A tyrosine in a loop of the target, a DUF1934 domain-containing protein from Eubacteriales, lay amid several side chains of a 118-residue nanobody. Beside it, the target's strands presented a patch of hydrophobic residues. All structures and effects described here were computed, not measured by experiment.

Target: MDERVFVSIKGLHFASGVQDSDSDGSEDEEVIETVNTGRYKRSGENEYIKYSDMIDGEDKPCSNLIKITTDGTVEITKKGYVTTHFSFVPGERTTTYYETPYGGIYLGINSKNIVIERSDERIYAGIEYTLELNHEIISESSVEIEISSKKNFKLEN

Starting nanobody: QVQLVQSGGGLVQAGGSLRLSCAASVRNLAIFYMGWYRQAPGKQRELVADINLLGRTKYADSGKGRFTISRDNAKNTVYLQMNRLKPEDTAVYYCHAIGLSLFDLGAWGQGTQVTVSS

Backbone model:
Amino acid sequence: MDERVFVSIKGLHFASGVQDSDSDGSEDEEVIETVNTGRYKRSGENEYIKYSDMIDGEDKPCSNLIKITTDGTVEITKKGYVTTHFSFVPGERTTTYYETPYGGIYLGINSKNIVIERSDERIYAGIEYTLELNHEIISESSVEIEISSKKNFKLEN
Amino acid sequence: QVQLVQSGGGLVQAGGSLRLSCAASVRNLAIFYMGWYRQAPGKQRELVADINLLGRTKYADSGKGRFTISRDNAKNTVYLQMNRLKPEDTAVYYCHAIGLSLFDLGAWGQGTQVTVSS
């Protein structure tokens, strides 16, 4: 893996009970994808990916750190306009404090499935999880993270 | 991306009431903080009210006691009920959303004009 990387994140959030009667939920505009440039570092058994992004419709940046461990744990720390730390641990429930300009709130995170795939120039992490507020599921969520080496690329943005 | 579509503005006499609506193009409003802002001519955009995921509300002093923010997650809609309107409430009103996500979920509505005549 090269030090300079592309970071692709795709996410979905569904209410409990999911979209039902009018479609199968395959509308393209519902998949939210961001792609950023970032930096990759391995330190011991851990992989670290650092990148900055912007909130859509805002000129307000956030810094992000993705930590992937060999045991399959994925941690994501976002700081800035919003601040949070998500910990996805196989088979475990974790908690986070999600802080925004409107205030903060505690959320429970239940990791239902974590898939990590590695090659020389690519890391993929697919996570299915629920968000809980006051012990009630408020979202059935998924995130796909793809980290790819930036070397030998002559890409326009 | 999240899109917010506003309705409910217009012209009203002082002392009257309006209800602004903001419909979100999302599958799940429950993960969003929502807020209302306004911008009067020649002034900066200012927060009017916000509502969190639990339904807890906060209000700017200018509308406290007269304005009520609410949300209906089943309809993916947030509302601003404005009572006892004053000419100084004349502004373009914007709804705003921040989603509790690992990627950037945010949006502003297109704005709606509220005009309060004396």

Numbering runs sequentially along each chain rather than by an antibody scheme. The nanobody's Tyr33, Tyr37, Asp50, His96 and Ile98 surrounded target Tyr102, while its third binding loop, CDR3, reached the hydrophobic patch. Each nanobody mutant was compared with the reference, the best design so far, and its mutations were kept only if it became the new reference.

In N28S+G35K+S101I, the original Asn28 hydrogen-bonded to the backbone of target Phe14 and Ile138, Gly35 grazed target Tyr102, and Ser101 bonded to target His13. The mutant was predicted to bind far less tightly. No reliable pose emerged, so the cause was unclear, although lost hydrogen bonds or crowding by lysine were plausible.

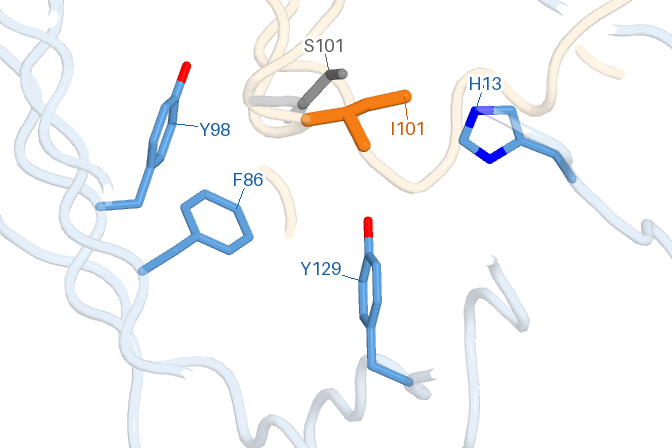
S101I near target His13, Phe86 and Tyr98, with the old side chain gray, the new one orange and target residues blue. These views use one predicted model apiece and draw its polar contacts as dashes; the text follows the consensus of the predictions, so the two can differ.

G35R+L100F+G106T enlarged Gly35, Leu100 (which lay against target Tyr98 and Leu107) and Gly106 (which brushed target Ile55 and Asp56). With these mutations, binding was expected to weaken greatly. The complex could not be modelled with confidence, perhaps because the added bulk did not fit.

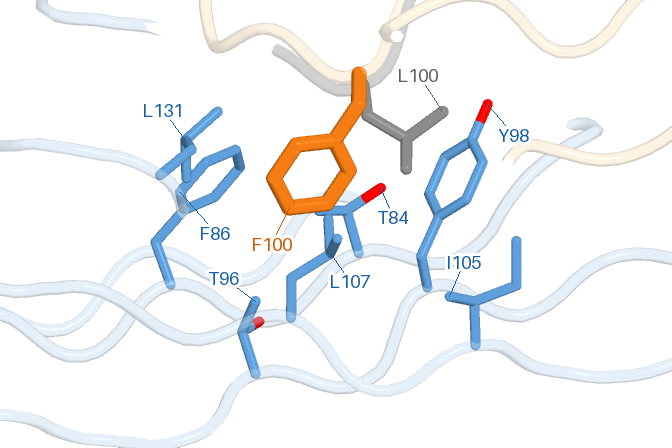
L100F beside target Phe86, Tyr98 and Leu107.

Y33G+F103L+D104P removed a ring that rested on target Thr100, Tyr102 and Ile105, and another on target Ile9 and Gly11. It also removed an aspartate that paired with target Lys78 but lay close to target Asp53. This mutant was a predicted winner and became the reference. Leu103 added contact with target Ile32, while Pro104 met target Thr34 and Ile55 and made a backbone hydrogen bond with Asp56. A better-seated CDR3 may have outweighed the contacts lost with Tyr33.

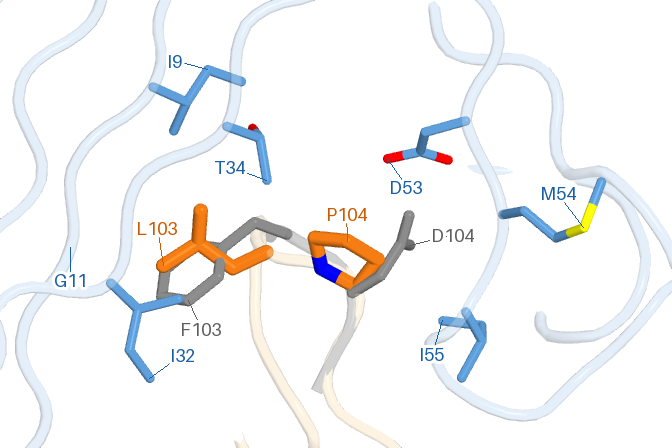
F103L and D104P among target Ile9, Ile32, Thr34 and Ile55.

R27Y+S101G+P104Q replaced Arg27, salt-bridged to target Glu30, Ser101, bonded to target His13, and the new proline. The mutant was predicted to bind less tightly. Tyr27 moved onto target His13 and Ile32, and Gln104 bonded to target Tyr98, but the nanobody's Asn28 lost its hold on target Phe14 and Ala15. The new contacts apparently did not repay the losses.

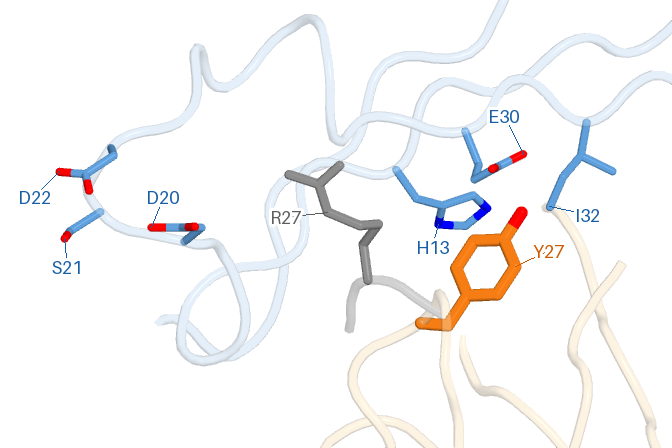
R27Y near target His13, Glu30 and Ile32.

N28T+L53V+L102F altered Asn28, Leu53 on target Ile105, and Leu102, which nestled among target Ile76, Phe86, Phe88 and Val143. Modelled binding weakened sharply, and no dependable pose was found. Phenylalanine may have overfilled the leucine's pocket, though either other mutation could have been responsible.

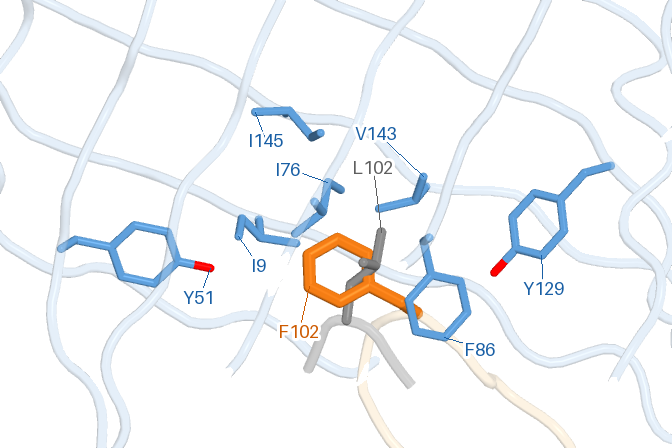
L102F among target Ile76, Phe86 and Val143.

R27P+I31V+L102V shortened that same leucine, together with Ile31 on target His13, and removed the arginine paired with target Glu30. This was a heavy loser in the prediction, again without a trustworthy pose. Valine may have left the pocket underfilled, and proline may have distorted CDR1.

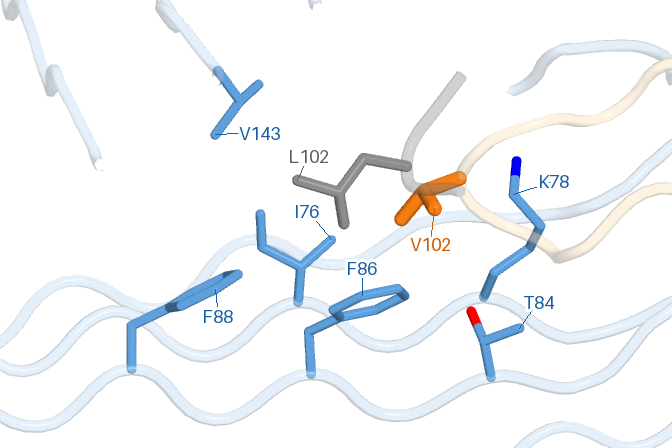
L102V, laid onto the earlier pose, near target Ile76, Phe86 and Phe88.

G33E+L100I+P104D changed Gly33 at the edge of target Tyr102, Leu100 on target Phe86, Tyr98, Leu107 and Leu131, and Pro104 on target Thr34 and Ile55. The mutant was predicted to bind about as tightly as the reference, which stood. Glu33 bonded to target Thr100, while Ile100 kept only Tyr98 and Leu107. Asp104 retained the backbone bond to target Asp56 and regained both the attraction to Lys78 and the repulsion from Asp53. Proline was thus apparently not essential.

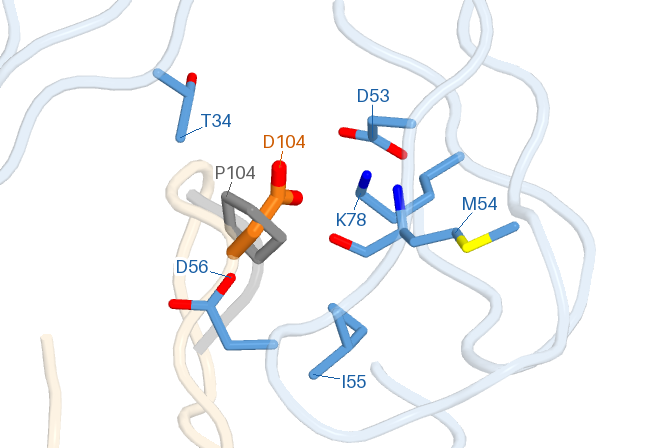
P104D near target Asp53, Asp56 and Lys78.

G33Y+M34R+L103W replaced two residues that scarcely reached target Tyr102, along with Leu103 on target Ile9, Gly11 and Ile32. Binding was expected to fall steeply. Tyr33 met target Tyr102 and Trp103 reached target Val143, but Arg34 found no stable partner. The pose shifted, and the nanobody's His96 lost its bond to target Tyr102. Since residue 34 usually points into a nanobody's core, arginine there may have disturbed the fold.

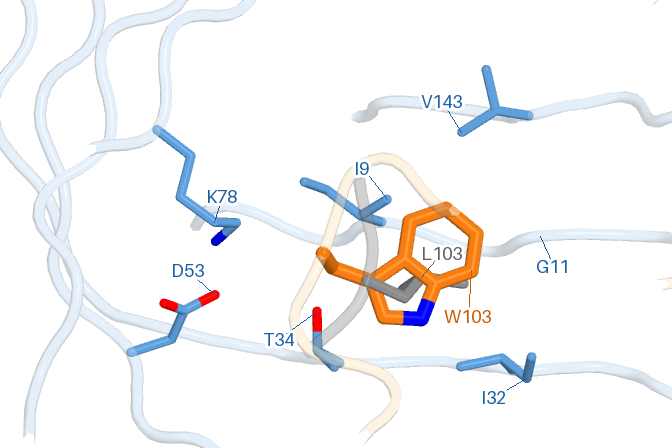
L103W among target Ile9, Ile32 and Val143.

I31L+I98L+L100I exchanged isomers at Ile31 (on target His13), Ile98 (on target Tyr81 and Thr100) and Leu100 (in the hydrophobic patch). It was a computed winner and became the reference. Leu31 moved to target Ile138 and Ser139, Leu98 to Pro101, and Ile100 lay on Tyr98, Ile105 and Leu107. Changing the branching while preserving size and hydrophobicity probably refined the fit, even though Arg27 lost its salt bridge.

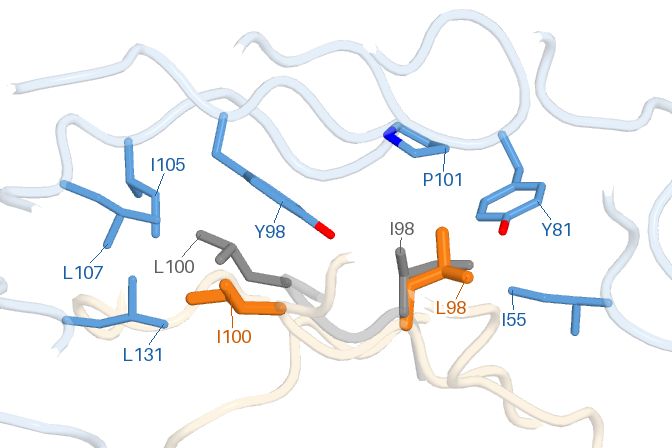
L100I and I98L near target Tyr98, Pro101, Ile105 and Leu107.

G35F+S101R+G106W put large side chains in place of Gly35 near target Tyr102, Ser101 at target His13, and Gly106 near target Ile55. The mutant was predicted to bind much less tightly. Phe35 touched target Tyr102, Arg101 paired with Glu30, and Trp106 bonded to Glu58. However, the pose shifted and the nanobody's Arg27 and His96 lost contacts, suggesting that the bulk was accommodated by displacing the rest of the interface.

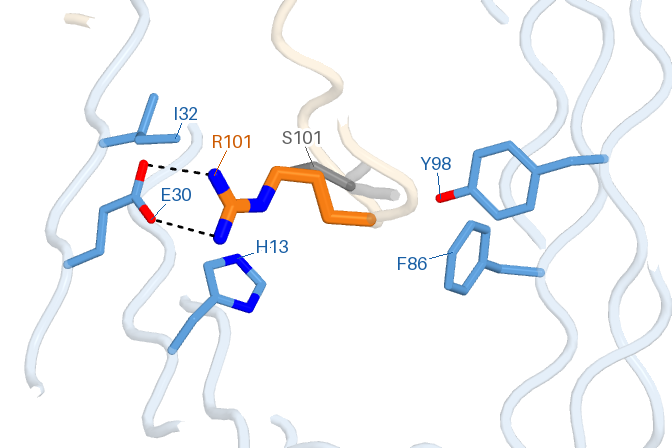
S101R near target His13, Glu30 and Tyr98.

R56I+S101G+G106S changed Arg56, which had no lasting target contact, and the same Ser101 and Gly106. Predicted binding stayed about the same, and the reference was retained. Ile56 remained uninvolved. Gly101 gave up the bond to target His13 but kept its backbone bond to Tyr98, while Ser106 bonded to target Glu58. The loss and gain may have cancelled.

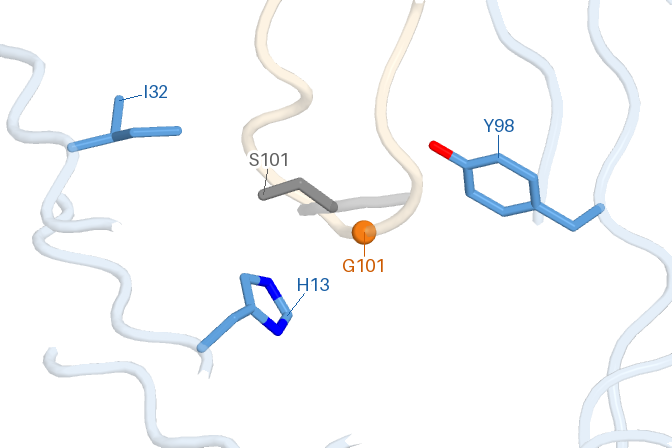
S101G near target His13, Ile32 and Tyr98.

N28S+D50E+G106N altered Asn28, now resting on target Ala15, Asp50 on target Tyr102, and Gly106. The calculation made this a loser by a wide margin. Ser28 lost steady contact, whereas Asn106 bonded to the backbone of target Asp56. Glu50 still touched target Tyr102, but the nanobody's Tyr37 no longer bonded to it, so the longer acid may have upset the arrangement around that ring.

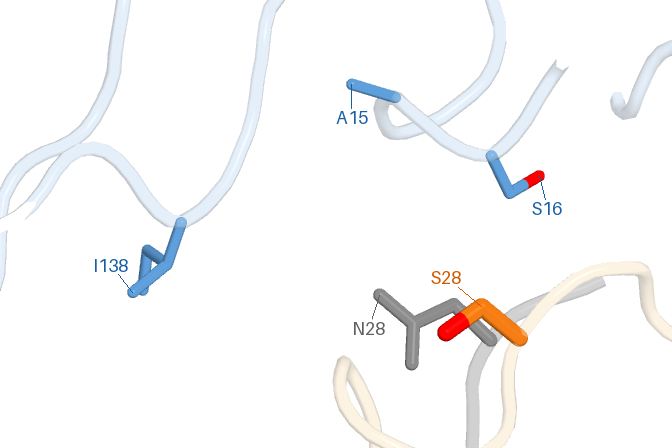
N28S near target Ala15, Ser16 and Ile138.

G33R+G35K+L103E placed charges at both glycines bordering target Tyr102 and at Leu103, which lay on target Ile9, Ile32 and Thr34. The mutant was predicted to bind far more weakly and had no credible pose. Burying charges against largely nonpolar surfaces was a likely penalty.

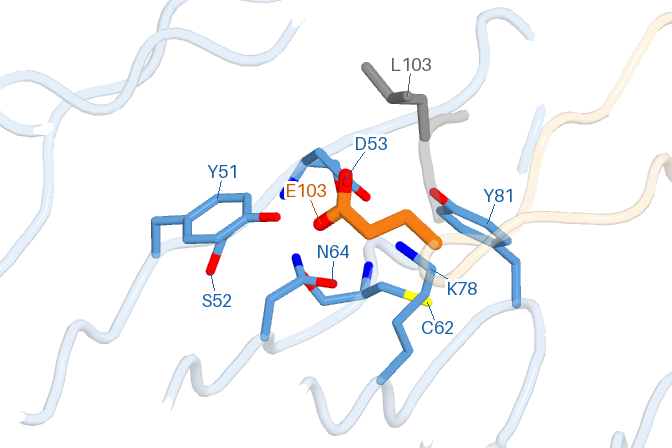
L103E, laid onto the earlier pose, near target Tyr51, Asp53 and Lys78.

R27D+N28T+D50N replaced Arg27, which lay along target Asp28, Glu29 and Glu30, as well as Asn28 on target Ala15 and Asp50 on target Tyr102. Binding was expected to weaken considerably. Asn50 kept its contact, but neither Asp27 nor Thr28 held on to the target. The acidic stretch probably repelled an aspartate.

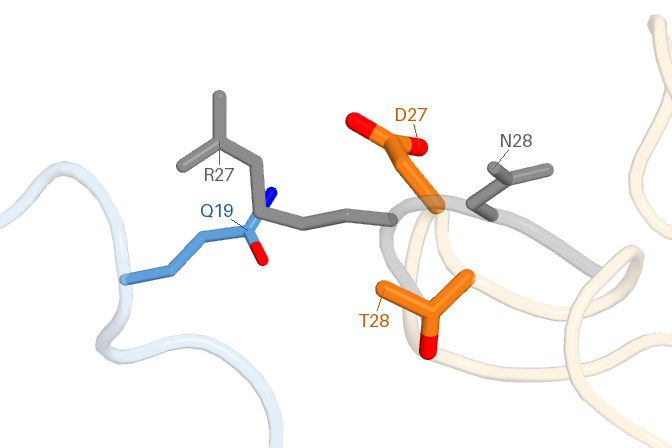
R27D and N28T near target Gln19, with the old binder laid onto the new pose.

G33I+S101G+G106S changed Gly33 beside target Tyr102, Ser101 at target His13 and Gly106 near target Ile55. This predicted winner became the reference. In a shifted pose, Ile33 covered target Thr100, Tyr102 and Ile105, and the nanobody's Leu47 and Lys58 also engaged Tyr102. Gly101 kept its backbone bond to target Tyr98, and Ser106 bonded to target Asp56 and Glu58. Since S101G+G106S had been neutral alongside R56I, isoleucine was the likeliest contributor, although it was not tested alone.

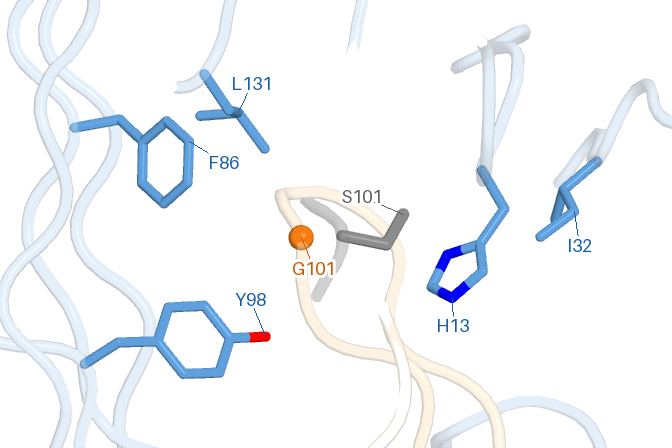
S101G near target His13, Phe86 and Tyr98.

I33L+L54I+H96Y altered that isoleucine, Leu54 on target Leu133, and His96, hydrogen-bonded to target Tyr102. The mutant was predicted to bind much less tightly. Ile54 kept its contact, but Leu33 reached only target Thr100, and Tyr96 bonded to Glu58 instead of Tyr102. A looser grip on the target tyrosine was the probable cause.

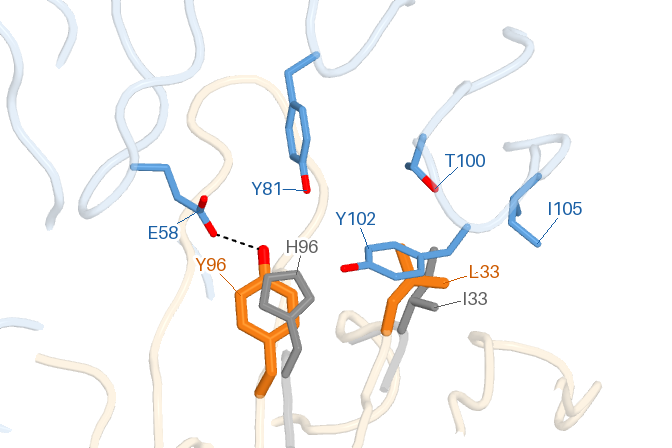
H96Y and I33L near target Glu58, Thr100 and Tyr102.

L54N+L98G+L105Y replaced leucines lying on target Leu133, on Tyr81, Thr100 and Tyr102, and on Ile32 and Asp56, respectively. Modelled binding dropped markedly. Asn54 stayed on target Leu133, but Gly98 made no stable contact and Tyr105 lost target Ile32. The nanobody's Tyr37 bond and Leu47 contact with target Tyr102 also disappeared, perhaps because removing Leu98 left that ring unsupported.

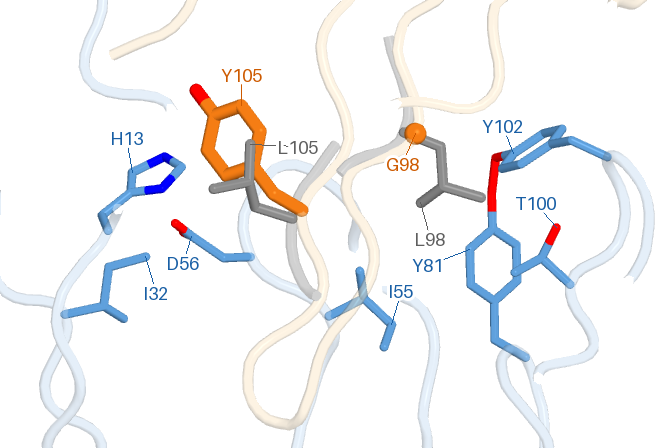
L105Y and L98G near target Ile32, Tyr81, Thr100 and Tyr102.

The best design overall was therefore the reference established by G33I+S101G+G106S. Relative to the start it carried I31L+Y33I+I98L+L100I+S101G+F103L+D104P+G106S. It had a confidently modelled interface and was predicted to bind far more tightly.

Final nanobody: QVQLVQSGGGLVQAGGSLRLSCAASVRNLALFIMGWYRQAPGKQRELVADINLLGRTKYADSGKGRFTISRDNAKNTVYLQMNRLKPEDTAVYYCHALGIGLLPLSAWGQGTQVTVSS

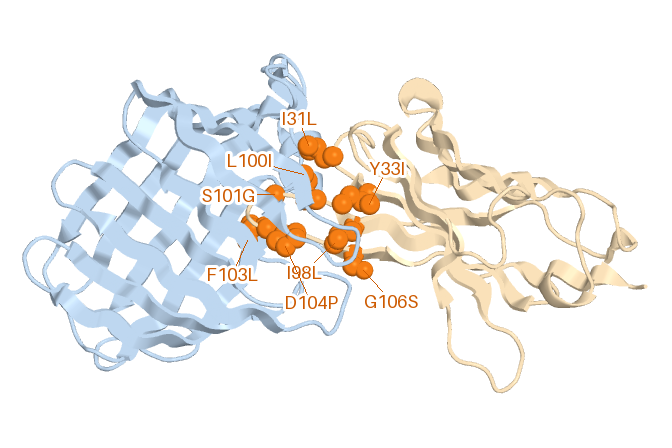
The final complex, with the target pale blue, the nanobody pale orange and side chains that differ from the start as orange spheres.

Because mutations came in groups, the preferences of single positions remained inferences. The predictions favored enclosing target Tyr102, with aliphatic packing from the nanobody's Ile33, Leu47 and Leu98 and hydrogen bonds from Tyr37, His96 and Lys58. They also favored medium-sized aliphatic side chains on the hydrophobic strands: Ile100 against target Tyr98 and Leu107, Leu102 among Ile76, Phe86 and Phe88, and Leu103 and Leu105 at Ile32. At the margins, the favored design kept Arg27 by the target's acidic stretch, Asn28 and Leu31 at target Ile138, a small residue at 101, and Ser106 bonded to target Glu58.

The predictions argued against large side chains at nanobody position 35, bulky replacements or buried charge in the CDR3 tip, and an acid at position 27. Every mutant that replaced Asn28 or Leu102 also fared far worse in the models. Close fit around the target tyrosine and within the hydrophobic patch appeared to matter more than added bulk.